Shaping a minibinder against a Rieske domain protein

Our target is a Rieske domain-containing protein from Bacteroidota: MKRSTAISKIRIFVSFACTVLLMGCEGNYVSSIPNYPVFLDIDLRLAPYNTTLKNNNNSYVLFEEPRMGKELTDRIGYGGVIVYADFEGKYCAFDLACPHEALPSVKVKPNDLGQLVCDSCSSVYDISFGVGHPTKGPSKEGLKRYKTMLQGDLLRVTK

We start from this 88-residue minibinder: DDNIYKVQLKQIAEGTYIMPITMKDGNVIGIKLMAVEEGGKLKYYLSMYNKRTEEFKYIEISKKEAKEVFKEMMKLYKEYLKRAKKRQ

Modelled complex:
């Protein structure tokens, strides 16, 4: 029987909390956000990313329109894309459309607590760990998440 | 018990702490303790995330529970730091 006092205590605490509140979490798998194309190549060495995203946890950049000079290649999904540097030091990406409202013009907005908030329905989504799960408000569906790949300082976002 | 590779603990606002726990198998367990002012009243929330399963829990907790969660988060972090020093 393997044992670790510190690890065992945290596992017991987490298990207890999950057991008590299992009824509060719903796994909504059906996306209300249409599958529009997503493609962004981001060079973290270049402005503005070198002072916003690069090595800067809890930072983000919003892509609400194709970038100047990249109109032929940029694809920004349904409501636009947020690219977020999470607390693991990894980059993640989400559609900006609120999944509860499901309109490209109703977008979530970041705060400084690692959350995105829909001003229309008051839903709150947590992006701190790169997932975008609903936490408060009427939404039972999380943000639409996009794939990210980092090679050196070149970050690619795709559907 | 001995599956932990790395523990991080960061304060992102007063009363708000985030703790990613990286397991040796590559999984990440995320813990976030929040203190949020709502209508002039301070409320506390605990979030938990399993990266592999994508399971996520978000619960309101009492002030007493928040103090106990923070105490356990600090204990785990301090134990990790001791182990990391020994490995250099």
């Amino acid at each position: 029987m393997k044992r670790s006092t510190a690890i065992s205590k945290i596992r017991i605490f987490v298990s207890f909390a999950c057991t008590v509140l299992l009824m509060g979490c719903e796994g909504n798998y059906v996306s209300s956000i249409p599958n529009y194309p997503v493609f962004l190549d981001i060079d973290l060495r270049l402005a503005p990313y070198n002072t916003t995203l690069k090595n800067n946890n809890n930072s983000y950049v919003l892509f609400e329109e194709p970038r100047m000079g990249k109109e032929l290649t940029d694809r920004i999904g349904y409501g636009g894309v947020i690219v977020y540097a999470d607390f693991e030091g990894k980059y993640c990406a989400f559609d900006l459309a609120c999944p509860h409202e499901a309109l490209p013009s109703v977008k979530v907005k970041p705060n400084d607590l690692g959350q995105l908030v829909c001003d229309s329905c008051s839903s709150v989504y947590d992006i701190s760990f790169g997932v975008g799960h609903p936490t408060k408000g009427p939404s039972k569906e999380g943000l639409k998440r996009y794939k990210t790949m980092l090679q050196g300082d070149l970050l690619r976002v795709t559907k | 018990d001995d599956n932990i590779y790395k523990v991080q603990l960061k304060q992102i606002a007063e009363g708000t702490y985030i703790m990613p726990i990286t397991m040796k198998d590559g999984n990440v367990i995320g813990i976030k303790l929040m203190a949020v002012e709502e209508g002039g009243k301070l409320k506390y929330y605990l979030s938990m995330y399993n990266k592999r399963t994508e399971e996520f829990k978000y619960i309101e907790i009492s002030k007493k529970e928040a103090k106990e969660v923070f105490k356990e988060m600090m204990k785990l972090y301090k134990e990790y730091l001791k182990r990391a020093k020994k490995r250099q």

The site on the target combines a helix near the N terminus with strands and loops bearing Phe87, Leu113, Asp126, Phe129 and His133. All structures and binding changes here are a model's predictions, not observations. We compare each mutant with the baseline, the best design so far, and substitutions are always in the binder.

We begin with histidine in place of Lys32, a third-strand residue that forms a salt bridge with target Asp126 and hydrogen bonds with Ser128 and the Leu113 backbone. This is predicted to diminish binding sharply. No reliable complex emerges, probably because histidine lacks lysine's reach and steady charge.

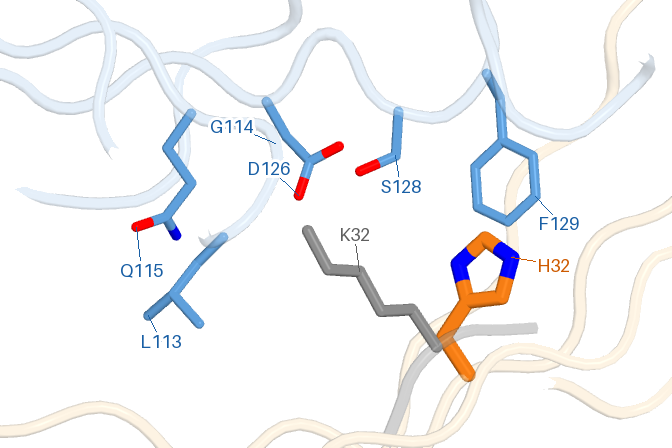
Histidine at 32 overlaid on the baseline pose near target Leu113, Asp126 and Ser128, with the old side chain gray, the new orange and target residues blue. In every panel, a dashed line is a polar contact in that particular model; the text follows the consensus of the predictions, so the two can differ.

Next come leucine in place of Met48, phenylalanine in place of Tyr49 and aspartate in place of Glu55. On the fourth strand, Met48 touches target Ala17, and Tyr49 meets Phe129, Val131 and His133; Glu55, on the fifth, has no regular partner. The combination is computed to be favorable and becomes the baseline. The pose shifts: Leu48 reaches target Phe13, Asp55 touches Leu21, and Phe49 keeps the tyrosine's partners. Better nonpolar fit may contribute, though we cannot apportion credit.

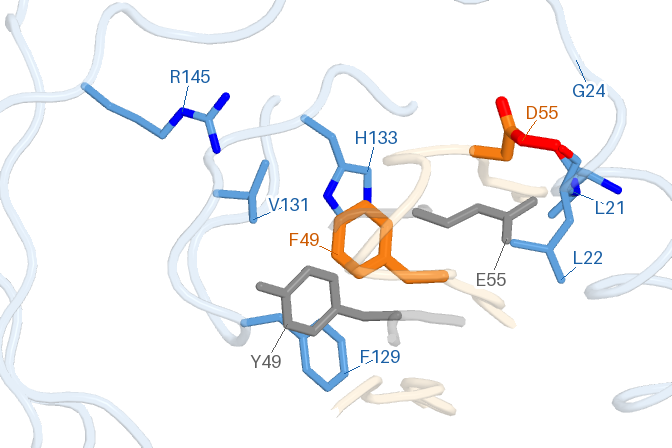
Phe49 and Asp55 with target Leu21, Phe129, Val131 and His133.

Now take arginine in place of Ala13, tyrosine in place of Lys32 and phenylalanine in place of Asn50. Lys32 holds its polar network, while Ala13 grazes target Asp112 and Leu113, and Asn50 grazes Leu22. The set is computed to be highly unfavorable. The model cannot place the binder with confidence; losing the lysine may suffice, though added bulk could also matter.

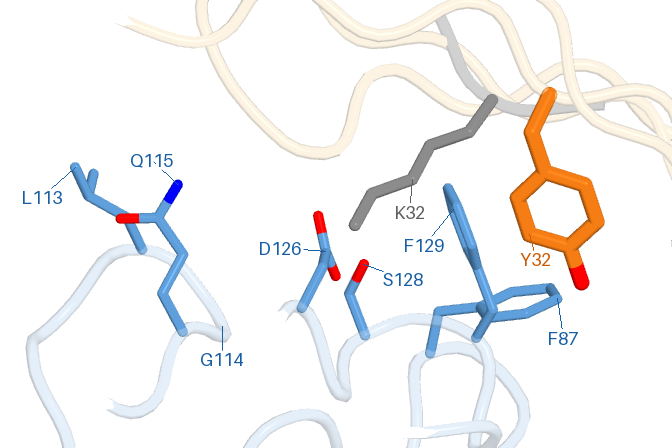
Tyr32 with target Leu113, Asp126 and Ser128.

Consider tyrosine in place of both Phe49 and Lys51, with lysine in place of Arg83. Phe49 lies against target Phe129, Val131 and His133, loop residue Lys51 touches Val131 and hydrogen bonds to the Phe129 backbone, and Arg83 has no lasting contact. Binding is predicted to diminish greatly. Tyr49 loses target His133, Tyr51 lacks the hydrogen bond, and Lys83 sits near the like charge of target Arg11. Since the starting design accommodated Tyr49, the other two are likelier causes.

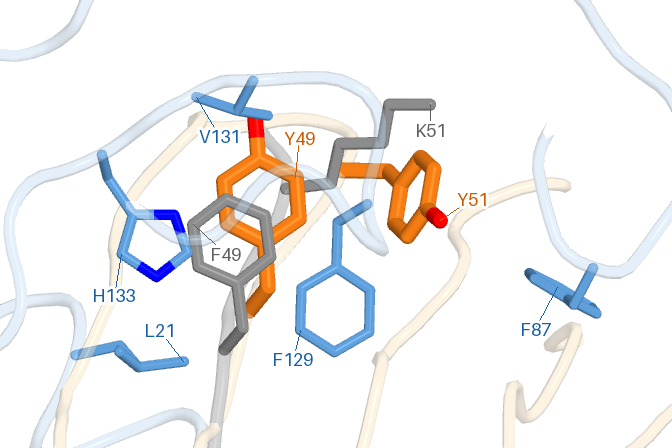
Tyr49 and Tyr51 with target Phe129, Val131 and His133.

What about proline in place of Lys51 alone, at that same contact with target Phe129 and Val131? This is computed to be strongly unfavorable. No dependable pose results. Proline cannot donate a hydrogen bond, and it may distort the loop.

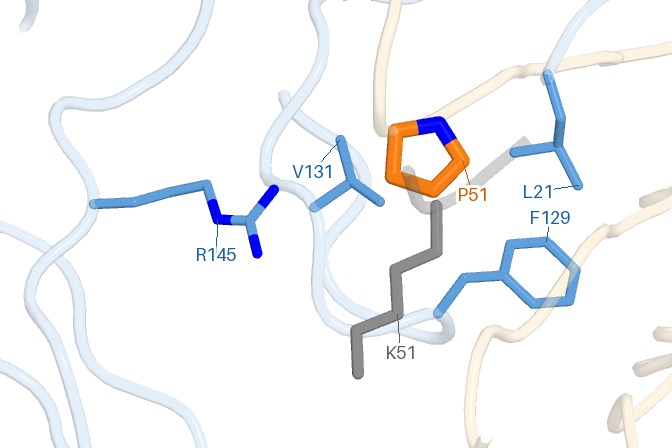
Pro51 with target Phe129 and Val131.

Another mutant has aspartate in place of Asn50, glutamine in place of Glu54 and tyrosine in place of Met73. Asn50 skims target Leu22, Glu54 touches Val131 and pairs with Arg145, and Met73, in the binder's helix, has no stable partner. These are predicted to diminish binding severely. The docking becomes uncertain; glutamine cannot keep the salt bridge, and tyrosine might crowd the helix.

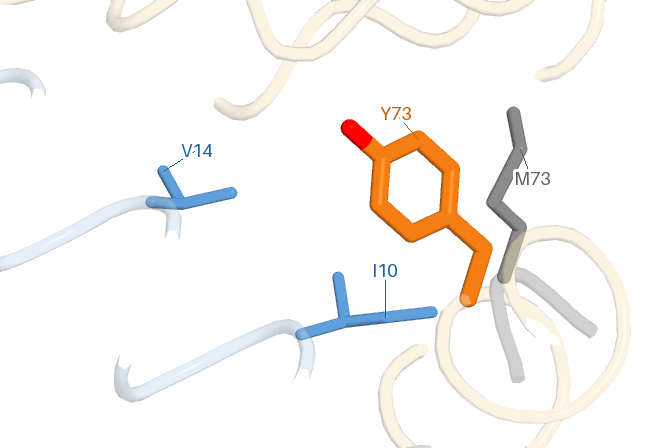
Tyr73 overlaid on the baseline pose near target Ile10 and Val14.

We turn to threonine in place of Lys32, methionine in place of Ala35 and tyrosine in place of Phe56. Lys32 pairs with target Asp126, Ala35 brushes Leu113, and Phe56 covers His133, Pro134 and Thr135. The result is computed to be very unfavorable. Again we have no trustworthy complex, and the missing lysine is a plausible cause.

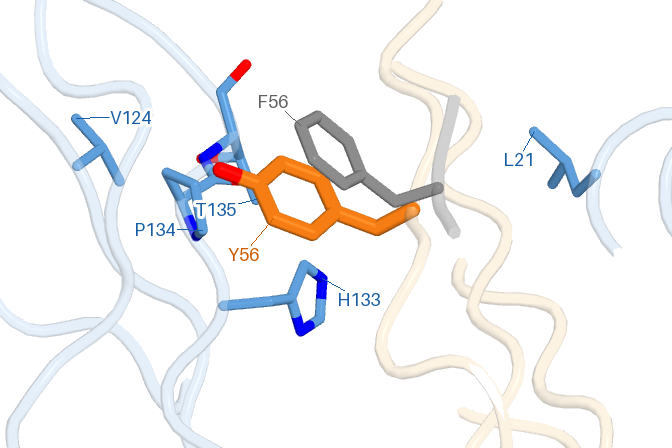
Tyr56 overlaid on the baseline pose near target His133, Pro134 and Thr135.

Now we have aspartate in place of Asn50, glutamate in place of Lys57 and methionine in place of Leu76. Asn50 only brushes target Leu22, and the others make no consistent contact. Together they are predicted to boost binding, and we carry all three forward. In a shifted pose, each meets the target helix: Asp50 touches Phe13, Glu57 forms a salt bridge with Lys9, and Met76 meets Ile10. The charge reversal plausibly suits this basic helix, though it is not tested alone. Asp50 now seems an unlikely sole cause of the earlier loss.

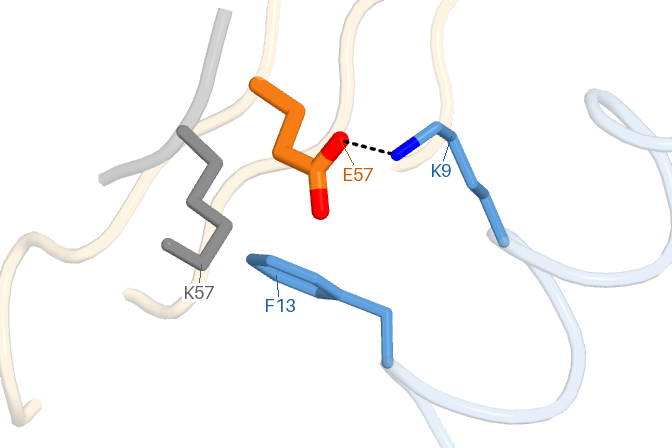
Glu57 with target Lys9 and Phe13.

Next is leucine in place of Ile29, which rests against target Ala17 from the third strand. This is computed to be roughly neutral, so the baseline stays. Leucine adds target Phe13, but contacts elsewhere come and go, perhaps canceling out.

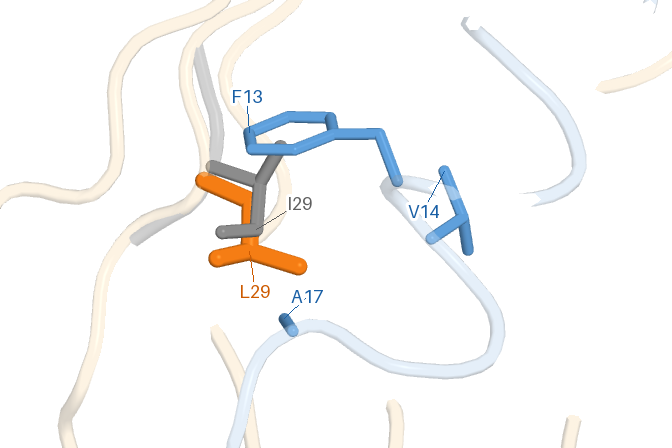
Leu29 with target Phe13, Val14 and Ala17.

Then comes glutamate in place of Lys67, a helix residue with no persistent target contact. It is predicted to diminish binding. Glu67 has no partner either, yet binder Lys6 and Gln8 lose target Glu88, and Lys10 loses the Phe87 backbone. The contacts do not explain this distant effect.

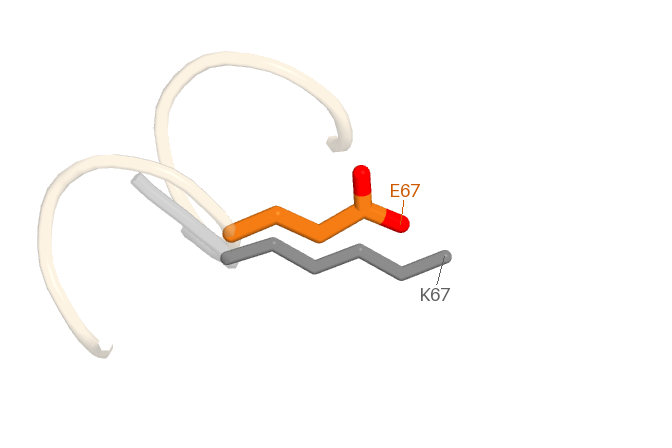
Glu67, with no target residue close enough to draw.

Here are isoleucine in place of Val36, aspartate in place of Glu38 and tyrosine in place of Asp50. The originals meet target Leu113, Lys136 and Phe13 respectively, Glu38 through a salt bridge. This mutant is computed to be unfavorable. Ile36 keeps its partner, and Tyr50 adds target Ala17 and a hydrogen bond to the Phe13 backbone. But the shorter Asp38 hardly reaches Lys136, which may outweigh those gains.

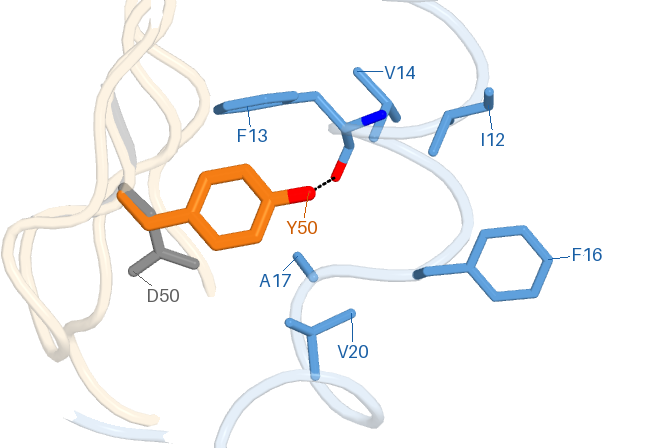
Tyr50 with target Phe13 and Ala17.

Now put histidine in place of Lys6, aspartate in place of Ile59 and leucine in place of Ile61. Lys6 pairs with target Glu88, Ile59 leans on Lys9, and Ile61 grazes Ala6. Binding is predicted to diminish. Asp59 gains a salt bridge with target Lys9 and Leu61 changes little, but His6 loses Glu88. Weakened first-strand contacts may be responsible, or the loss of a nonpolar side chain at 59.

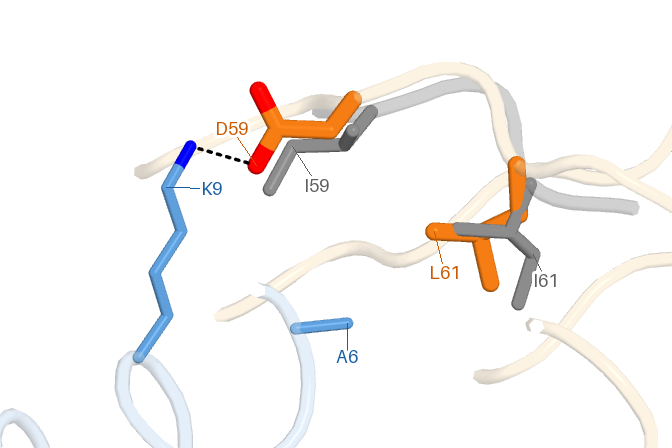
Asp59 and Leu61 with target Ala6 and Lys9.

Take tyrosine in place of Ile61, the loop residue just within reach of target Ala6. Predicted binding is about unchanged, and we keep the baseline. Tyrosine contacts Ala6 and hydrogen bonds to its backbone, but nonpolar contacts lost elsewhere may offset this.

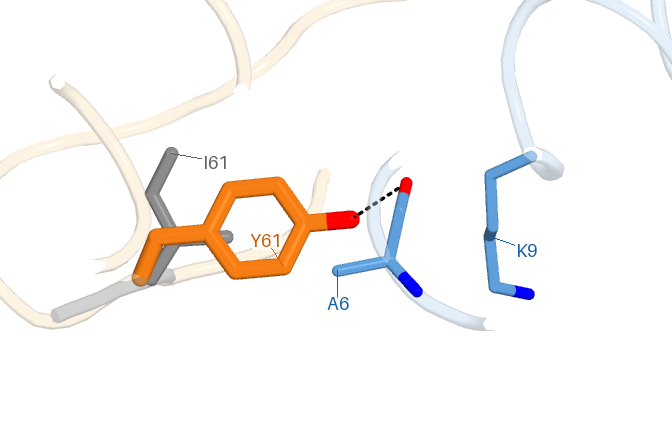
Tyr61 with target Ala6 and Lys9.

We also try leucine in place of Phe56, whose ring lies across target His133, Pro134 and Thr135. This is predicted to boost binding and becomes the baseline. Leu56 keeps His133 and reaches Phe129, while binder Val28 gains target Phe87 and Glu88. The smaller, flexible side chain may fit better between the target's rings.

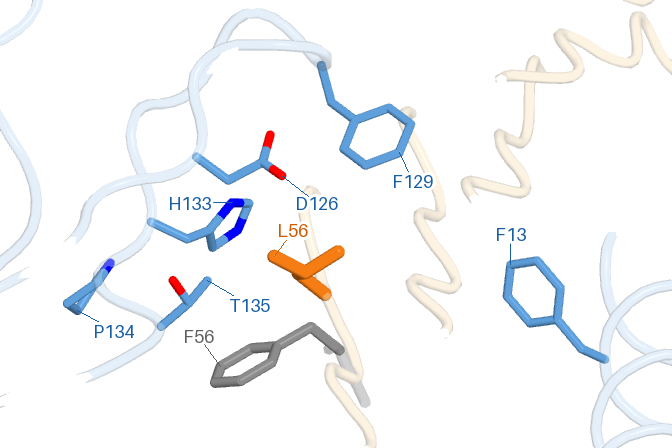
Leu56 with target Phe129, His133, Pro134 and Thr135.

Consider histidine in place of Asn3, leucine in place of Lys64 and glutamine in place of Glu65. Asn3 touches target Cys18, Lys64 has no regular partner, and Glu65 touches Ala6. The set is computed to be essentially neutral and is not kept. His3 and Leu64 make no lasting contact and Gln65 only skims the target's N terminus, suggesting these peripheral contacts matter little.

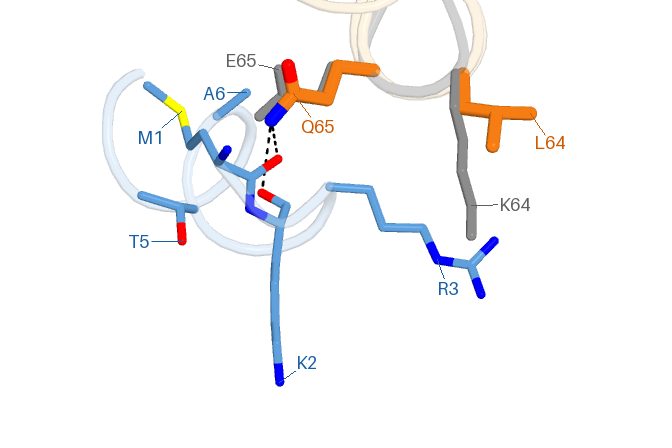
Gln65 and Leu64 with target Met1, Lys2, Arg3 and Ala6.

Now take methionine in place of Pro20, alanine in place of Tyr45 and isoleucine in place of Phe49. Pro20 touches target Phe87, Tyr45 hydrogen bonds to Lys136, and Phe49 sits among Phe87, Phe129, Val131 and His133. They are predicted to diminish binding substantially. Met20 moves to target Glu88 and Phe129, Ala45 loses contact, and Ile49 retains only Phe129. Removing both aromatic rings is a likely reason, though neither is tested alone.

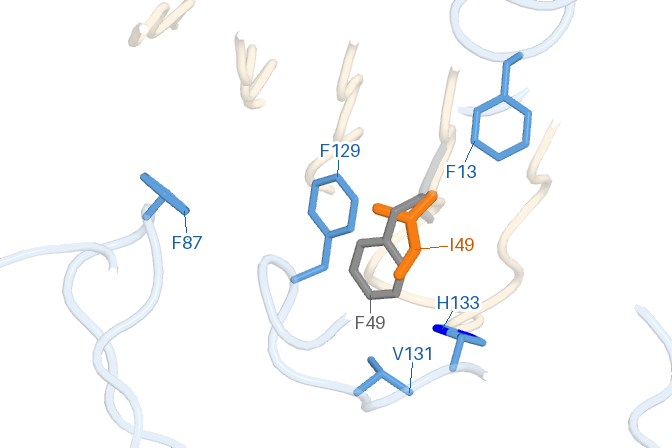
Ile49 with target Phe87, Phe129, Val131 and His133.

The best design is the Leu56 mutant, which also carries Leu48, Phe49, Asp50, Asp55, Glu57 and Met76, and is predicted to bind far better than the start: DDNIYKVQLKQIAEGTYIMPITMKDGNVIGIKLMAVEEGGKLKYYLSLFDKRTEDLEYIEISKKEAKEVFKEMMKMYKEYLKRAKKRQ

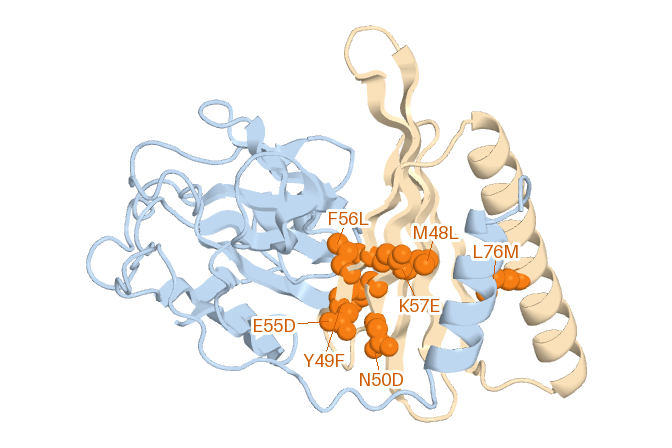
The final complex, target pale blue and binder pale orange, with side chains that differ from the start as orange spheres.

So what does this target want? The predictions favor lysine at binder position 32, reaching target Asp126, Ser128 and the Leu113 backbone. They favor an aromatic ring at 49 and leucine at 56 against target Phe129 and His133, and a loop that keeps Lys51. Facing the target helix, they favor nonpolar side chains at 29 and 48, and glutamate at 57 for Lys9. With less certainty, since these changed only in groups, they favor keeping binder Glu38 and Tyr45 for target Lys136, and Glu54 for Arg145.

They argue against replacing Lys32, putting proline at 51 or reversing the charge at 67. And an added contact is not enough in itself: in these predictions, a gain at one residue often comes with losses elsewhere.